A nanobody against a carboxypeptidase regulatory-like domain

How does a binder grip a surface of mostly short side chains? This site on a carboxypeptidase regulatory-like domain-containing protein from Pirellulaceae offers strands rich in valine and threonine, flanked by loops bearing methionine and polar groups. A nanobody must cover the nonpolar patches without leaving buried polar atoms unpartnered. All structures and binding outcomes here are computational estimates, and none has been measured.

Target sequence: MGTIFSRTAALAAVIGCLGLMGCQGEPTLPTEYVEGVVTLDGSPVEGASVTFVPVDMTTGISAVGTTDANGVYKLTATQGVDDKMPAPEAGAMPGDYVVTIRKVEAADYVSREEAEAQGIKPTEYAPGQEPKPKYIVPKKYLNPSSTDLKVTVKEGKNDIPFDLKSK

Starting nanobody: EVQLVESGGGVVQPGGSLRLSCAASGSISDFPIMAWYRQAPGKQRELVALILDGGWTNSADSVKGRFTISRVNAKDTVYLQMNSLRPEDTALYYCYMVRFSRGRLYNYWGQGTLVTVSS

Folding the sequences together gives this model.
């Protein structure tokens, strides 16, 4: 009365599918949709670069996006199958990530050479008095070693906001 | 259209060093991610080293401490310094870059440069 049929079919299918999903010649990675809103002190940040850096570099793929006028980013994985780019906004692989967010404006400073090329009077500063770049998003969010932003991309749709603080 | 050209591959004995170069046909200052990948015969392509536009670098555990990625924006070039080479480092090495242009994300691969580590 016992059937062996049920145990082998279910187990083999699960193990085989996991081990062979990439080997079945699928044209795309199994990414999951990721979007979110970036705010700084409650205000949307337009034009910021958002990078998801995988915690496990051996199996992970980075994903990137740029925030729009409403501060919304949508991720695209930086690599697909067989050197093809993933579809735009197809998301990121499930897993753990450290997140960097970057928006920098150049200092309002014109060097002597640049001013002469433009035909305007140069702005001169004493050494060490030159204006510095303006970090619209604080520097601590620029690099994986300094950012405190850590997230997990899960199966299914991901809505991952970042509420950044200027201090 | 950006093109990537690798150079610096070759045959080297175990313990030797090589420096790979990847020259881009345009400015690399607006590329958020640049990397080196490698593919050994019969294996999947794997990440070797990564550099972000903020200057942060990381490398795979198998090469950590031996390989260093760097970029020189003035030359539009990315480098991979490979020290203490081992036979298992034998592979085709690819330069890889990601760029934003007009709100869209593009990626670029070089054709690869062969590194052979053998006695």
């Amino acid at each position: 009365m016992g059937t062996i049929f049920s145990r082998t079919a279910a187990l083999a299918a699960v193990i085989g599918c996991l081990g062979l999903m990439g080997c079945q010649g699928e044209p795309t990675l199994p990414t999951e949709y990721v979007e979110g809103v970036v705010t700084l002190d409650g205000s949307p940040v337009e034009g910021a670069s958002v990078t998801f850096v995988p915690v496990d570099m051996t199996t992970g793929i980075s994903a990137v996006g740029t925030t729009d006028a409403n501060g919304v980013y949508k991720l695209t994985a930086t690599q697909g199958v067989d050197d093809k780019m993933p579809a735009p906004e197809a998301g990121a692989m499930p897993g753990d990530y450290v997140v960097t967010i970057r928006k920098v404006e150049a200092a309002d400073y014109v060097s002597r050479e640049e001013a002469e090329a433009q035909g305007i009077k140069p702005t001169e500063y004493a050494p060490g008095q030159e204006p510095k770049p303006k970090y619209i998003v604080p520097k601590k969010y620029l690099n994986p070693s300094s950012t405190d932003l850590k997230v997990t991309v899960k199966e299914g749709k991901n809505d991952i906001p970042f509420d950044l603080k200027s201090k | 259209e950006v093109q990537l050209v690798e150079s610096g591959g070759g045959v080297v004995q175990p313990g030797g060093s090589l420096r790979l170069s990847c020259a881009a046909s345009g400015s690399i200052s607006d590329f958020p991610i640049m990397a080196w990948y490698r593919q050994a015969p019969g294996k999947q392509r794997e990440l070797v080293a990564l550099i972000l536009d903020g200057g942060w670098t990381n490398s795979a555990d198998s090469v950590k401490g031996r390989f260093t990625i760097s970029r020189v924006n003035a030359k539009d070039t990315v480098y991979l310094q490979m020290n203490s080479l081992r036979p298992e480092d034998t592979a085709l090495y690819y330069c890889y870059m990601v760029r934003f242009s007009r709100g869209r994300l593009y990626n670029y691969w070089g054709q690869g440069t062969l590194v052979t580590v053998s006695s």

Numbering is sequential along each chain and follows no antibody scheme. Replacements are always in the binder, whose three variable loops are called CDR1, CDR2 and CDR3. Each variant is built on and compared with the working design, the best so far, which is initially the starting nanobody.

The first variant replaces L with V at position 52, L with S at 105 and N with S at 107. In CDR2, L52 rests on target P144. In CDR3, L105 covers target V64, T76 and M85, while N107 touches that methionine and hydrogen-bonds to the target's T78 backbone. Predicted binding is sharply reduced, and the variant is dropped. No reliable pose emerges. Shortening both leucines plausibly removes too much nonpolar surface, though the effects cannot be separated.

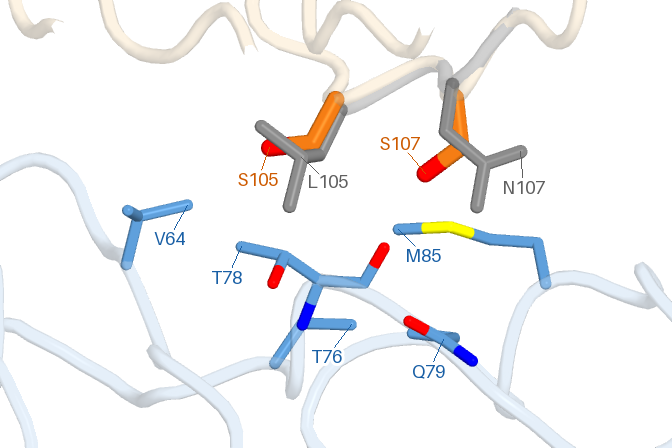
L to S at 105 and N to S at 107, overlaid on the earlier pose near target V64, T76, T78 and M85, with old side chains gray, new ones orange and target residues blue. Only one of the repeated predictions is pictured each time, with dashes for its possible hydrogen bonds; the description keeps to bonds found in a majority of the models.

Next come I to L at position 33, Y to L at 96 and N to T at 107. I33, in CDR1, grazes target T51, S62, V64 and T78; Y96 and N107 both hydrogen-bond to the target's T78 backbone. The combination is predicted to be strongly deleterious and is discarded. Its placement is uncertain, but leucine lacks tyrosine's hydroxyl, so a lost hydrogen bond may contribute.

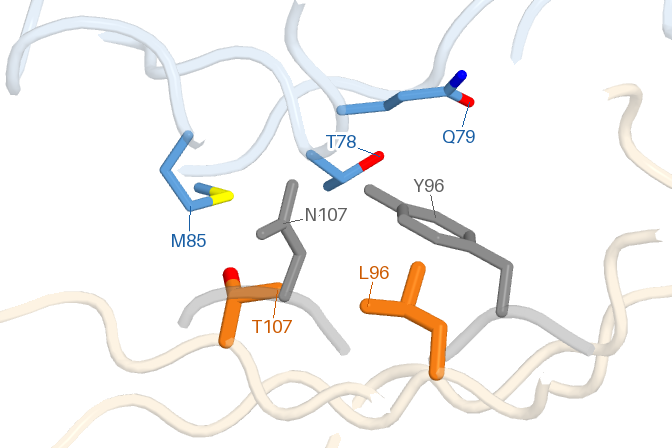
N to T at 107 and Y to L at 96, beside target T78, Q79 and M85.

Another variant combines D to N at position 30, D to E at 53 and N to G at 107. D30 has no lasting contact, D53 just reaches target R102, and N107 meets target T78 and M85. These replacements are expected to enhance affinity greatly, and this becomes the working design. E53 packs against target R102 and forms a salt bridge, probably because glutamate reaches one carbon farther. N30 remains uninvolved, G107 gives up the hydrogen bond and only brushes target M85, and binder I33 settles onto target T78. The salt bridge is an attractive explanation, but it is not tested alone.

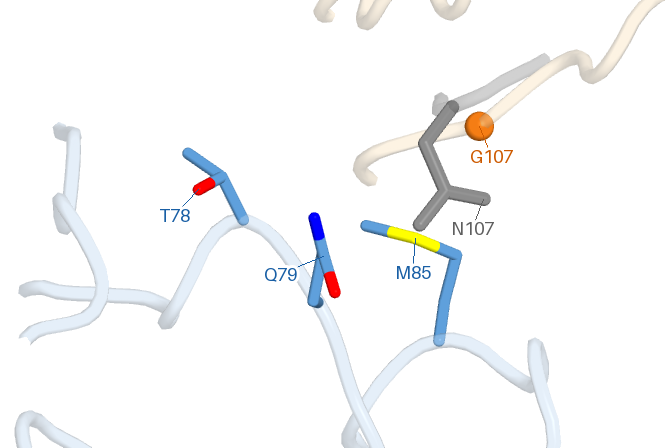
N to G at 107, beside target T78, Q79 and M85.

Now consider S to T at position 29, G to K at 54 and Y to A at 96. S29 skims target E113, G54 skims target R102 and N143, and Y96 bonds to the target's T78 backbone. Predicted binding is greatly reduced, so none is kept. The model finds no dependable pose. Alanine cannot make the tyrosine's hydrogen bond, and lysine near the target's arginine could add charge repulsion.

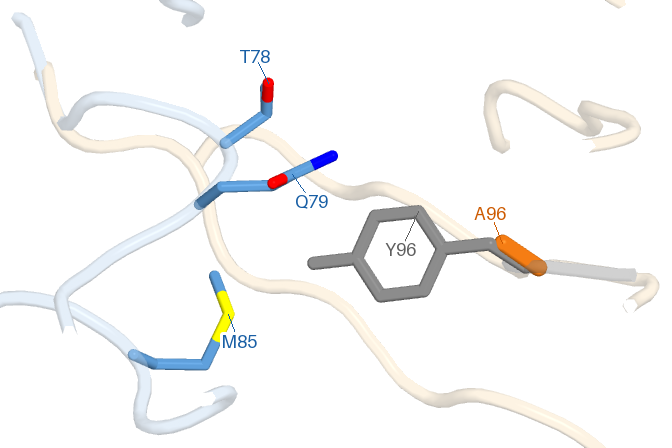
Y to A at 96, overlaid on the earlier pose near target T78, Q79 and M85.

I to N at position 33 alters a side chain that now packs against target T78. It is predicted to be highly deleterious and is rejected. Asparagine makes only glancing contact with target V64 and T78. A polar amide seems a poor substitute for branched hydrocarbon among these methyl groups.

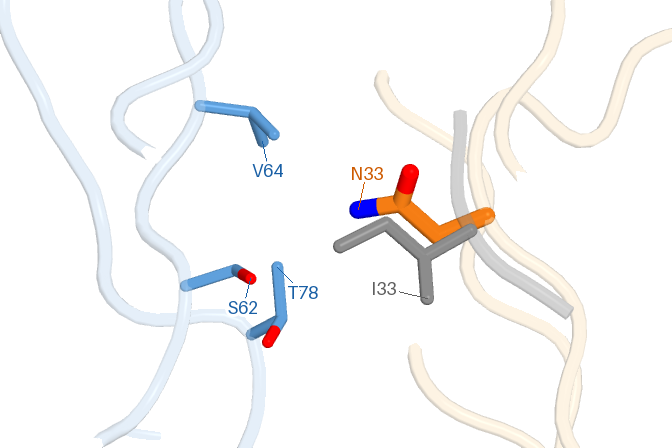
I to N at 33, with target S62, V64 and T78.

G to Y at position 54 puts a ring where glycine lightly touches target R102 and N143. The replacement is expected to reduce affinity, and glycine stays. Tyrosine packs against target R102 and hydrogen-bonds to it, but binder E53 loses its salt bridge. The new contact apparently costs more than it provides.

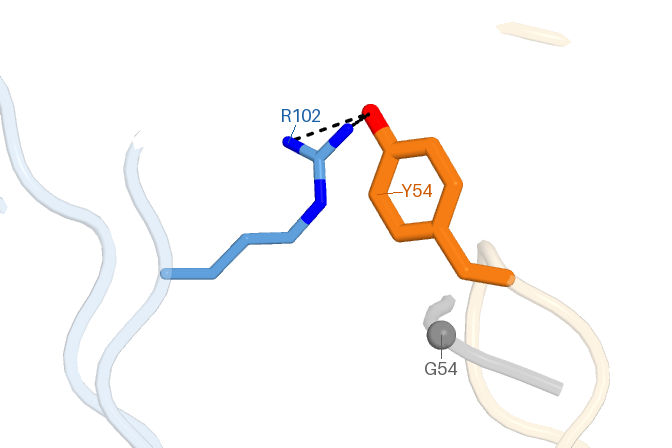
G to Y at 54, next to target R102.

The binder has its own R102, in CDR3, with no persistent target contact. With R to G at position 102, predicted binding is essentially unchanged, and the working design keeps arginine. Glycine makes no lasting contact either, suggesting that this side chain contributes little to the interface.

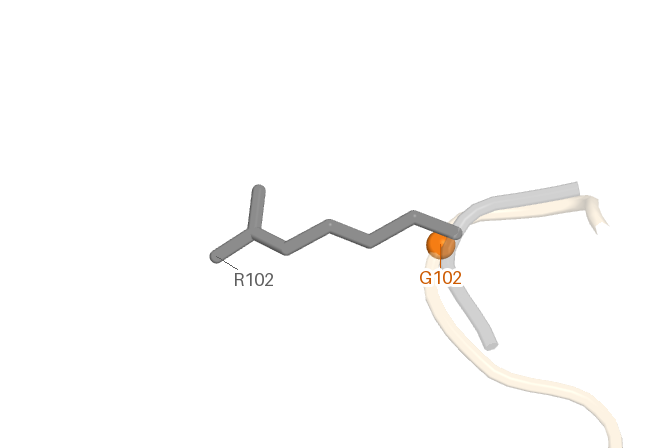
R to G at binder position 102, with no target residue near enough to draw.

N to V at position 58 changes a CDR2 residue at the fringe of target M57. Predicted binding is reduced, and the replacement is set aside. Valine does pack against the methionine, a chemically reasonable pairing, but the pose shifts. The local contacts do not explain the loss.

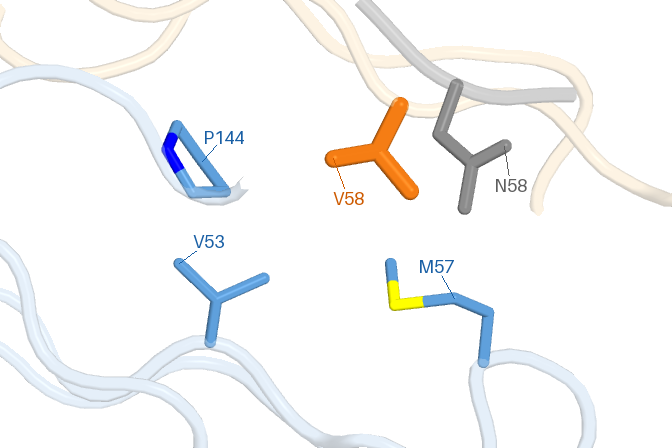
N to V at 58, near target V53, M57 and P144.

M to T at position 34 concerns a CDR1 residue with no regular target contact. The replacement is predicted to be beneficial and enters the working design. Threonine also stays off the target, yet the binder resettles: I33 trades target T78 for T51, L52 trades target P144 for T51, and L50 gains target V53. The effect is presumably indirect, through how the loops sit against the strands.

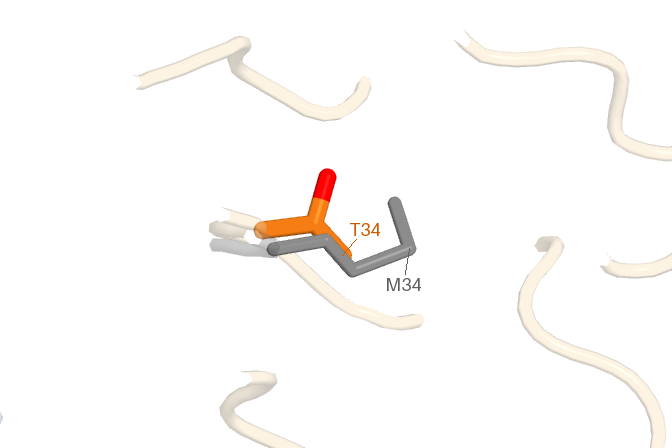
M to T at 34, with no target residue close enough to show.

The following variant makes L to M at position 52, N to I at 58 and G to W at 107. L52 now lies on target T51, V53 and T100, N58 lies on target M57, and G107 brushes target M85. Together they are expected to reduce affinity severely and are abandoned. No trustworthy pose is obtained. Tryptophan may be too large for the space at 107, although the other replacements could share the cost.

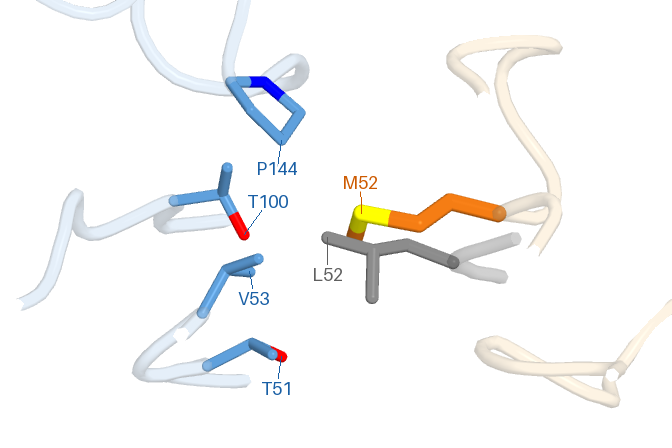
L to M at 52, among target T51, V53, T100 and P144.

We turn to W to S at position 56, F to T at 100 and R to I at 104. W56 spans target V53, V98, N143 and P144, F100 rests on target T66, and R104 on target P88. Predicted binding is much reduced, and all three are discarded. None of the new residues holds a contact, and in the shifted pose binder L50 and L52 lose packing on the target's strands. Small side chains probably cannot cover what the aromatic rings did.

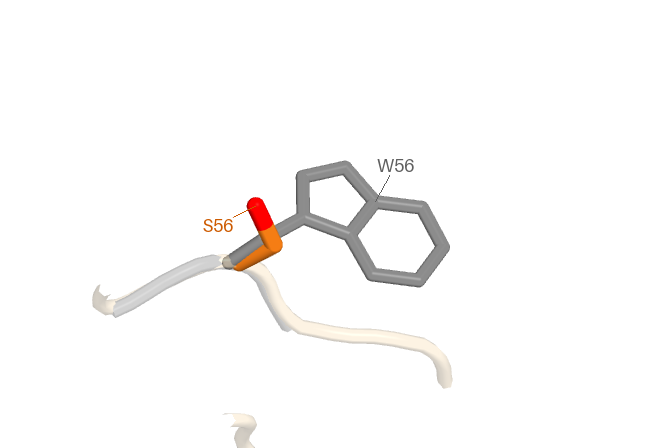
W to S at 56, with the old binder overlaid on the new pose and no target residue near enough to draw.

N to D at position 30 and E to D at 53 restore starting residues, here joined by V to A at 98. N30 has no stable partner, E53 pairs with target R102, and binder V98 packs against target T78. This set is predicted to be strongly deleterious and is not retained. Without a credible pose, we can only infer that the shorter acid, the smaller hydrophobic group or both fall short of their partners.

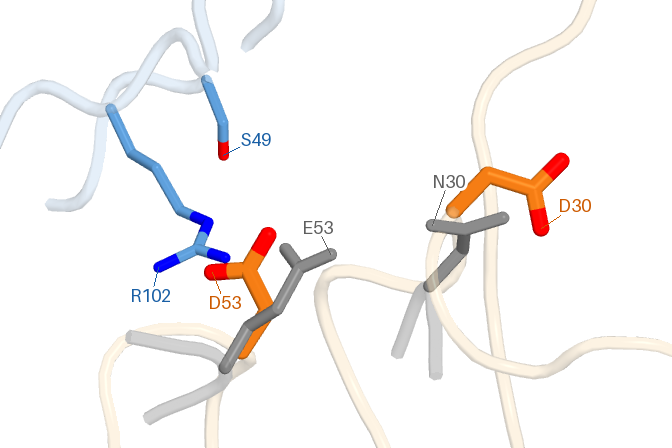
E to D at 53 and N to D at 30, with target S49 and R102.

P to A at position 32 changes a CDR1 residue that only grazes target V64. It is expected to reduce affinity greatly, so the working design stands. Alanine grazes the same valine, but the pose moves, separating binder L50 from target V53 and binder W56 from target V98. Proline's rigidity may help position the loops in this particular sequence.

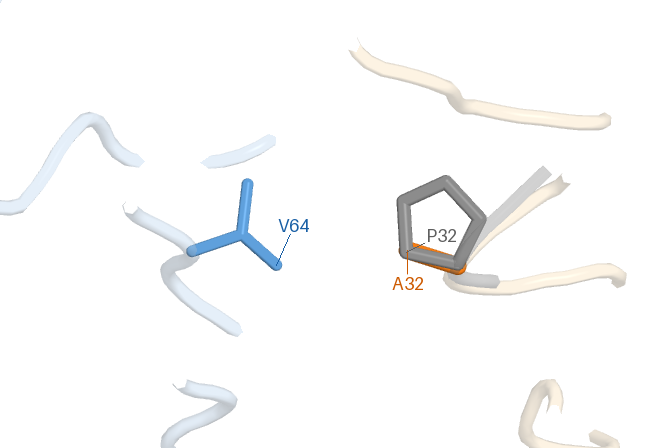
P to A at 32, beside target V64.

L to M at position 52 is now made alone, where leucine contacts target T51, V53 and T100. Predicted binding is reduced, and leucine remains. Methionine keeps target T51 and V53 but exchanges T100 for P144. As the pose shifts, binder I33 loses target T51 and V64, and binder L47 loses target M57. The longer, unbranched chain seems to seat its neighbours less well.

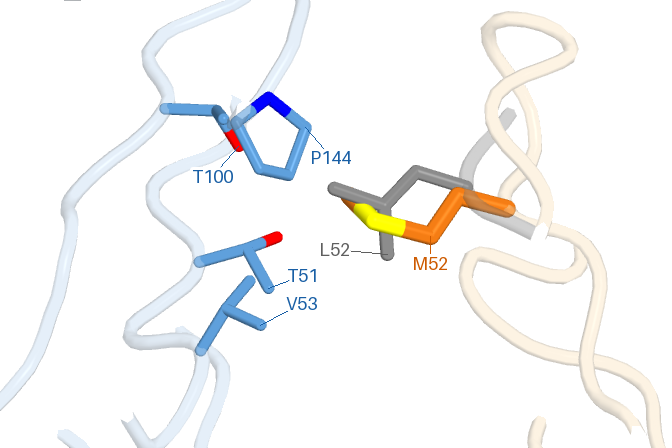
L to M at 52, surrounded by target T51, V53, T100 and P144.

Another combination takes P to A at position 32, S to R at 101 and Y to V at 106. P32 lightly touches target V64, S101 has no lasting contact, and Y106 lightly touches target M85. Predicted binding is improved, and all three join the working design. A32 still grazes target V64, while neither R101 nor V106 engages the target consistently, so the contacts do not explain the gain. Since A32 alone is predicted to be strongly deleterious, its effect evidently depends on one or both CDR3 replacements.

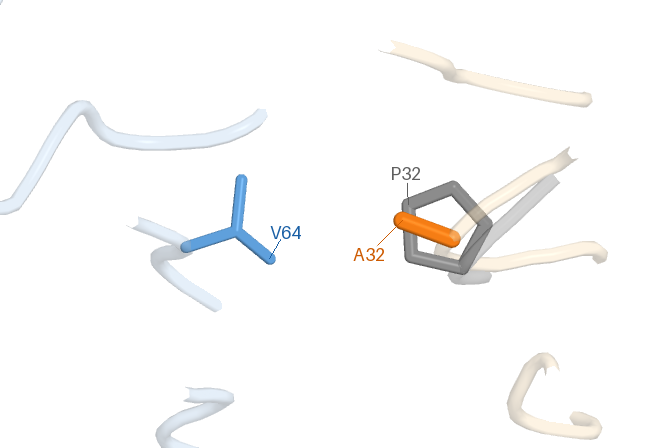
P to A at 32, shown with target V64.

G to K at position 107 adds a long, charged side chain where glycine just meets target M85. The replacement is predicted to be highly deleterious and is rejected. No convincing pose results. Lysine may crowd the target's loop, or the binder's backbone may need glycine's flexibility here.

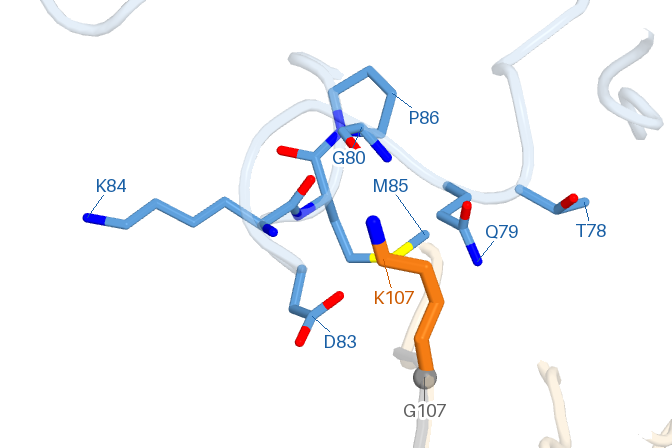
G to K at 107, overlaid on the earlier pose near target T78, Q79, D83 and M85.

A further variant carries L to I at position 50, G to P at 54 and G to A at 107. L50 packs against target V53 and M57, G54 skims target R102 and L142, and G107 skims target M85. It is expected to reduce affinity sharply and is dropped. The pose is unresolved. Replacing both glycines could restrict the backbone, and isoleucine's earlier branching could disturb packing, but no cause is isolated.

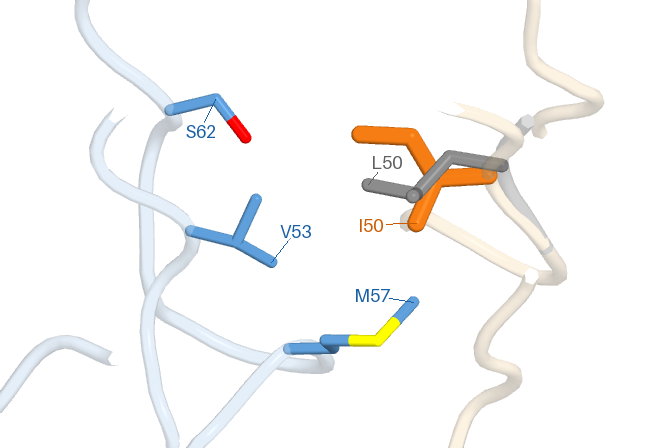
L to I at 50, overlaid on the earlier pose near target V53, M57 and S62.

The best design overall is therefore the working design carrying N30, A32, T34, E53, R101, V106 and G107. Its predicted binding is greatly improved over the start, and its interface is modelled with confidence.

Final nanobody: EVQLVESGGGVVQPGGSLRLSCAASGSISNFAITAWYRQAPGKQRELVALILEGGWTNSADSVKGRFTISRVNAKDTVYLQMNSLRPEDTALYYCYMVRFRRGRLVGYWGQGTLVTVSS

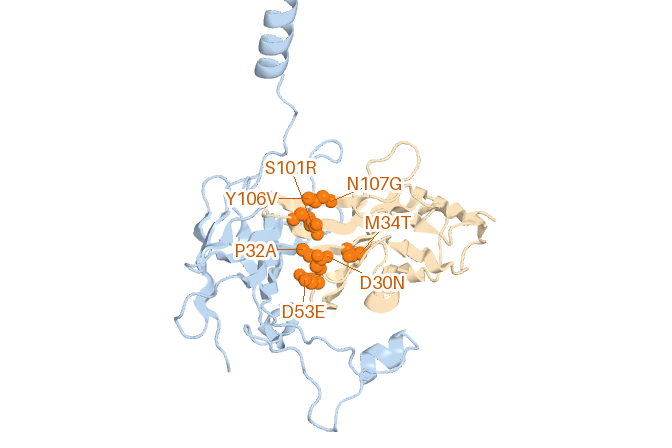
The whole final complex, with the target pale blue, the binder pale orange and side chains that differ from the start as orange spheres.

For this target, the predictions favor hydrophobic cover across the strands. Binder I33, L50 and L52 lie over target T51, V53, V64 and T100, while W56 reaches target V53, V98, N143 and P144. In CDR3, V98, F100 and L105 cover the surface around target V64, T78 and M85. Branched aliphatic side chains and broad rings suit these positions, although only 33 and 52 are tested singly.

The predictions also favor well-placed polar partners: glutamate at binder position 53 for target R102, and tyrosine at 96 for the target's T78 backbone. The framework contributes too, though it is never varied: binder Y37 hydrogen-bonds to target Q79, R45 pairs with target D83, L47 covers target M57, and W109 packs against target Q79 and D83.

Away from direct contact, the predictions favor threonine at binder position 34, and alanine at 32 only alongside the replacements at 101 and 106. They argue against a polar amide at 33, methionine at 52, valine at 58, shrinking the aromatic anchors, and bulk in place of the glycines at 54 and 107. An added contact is worth judging by what happens to the rest of the interface.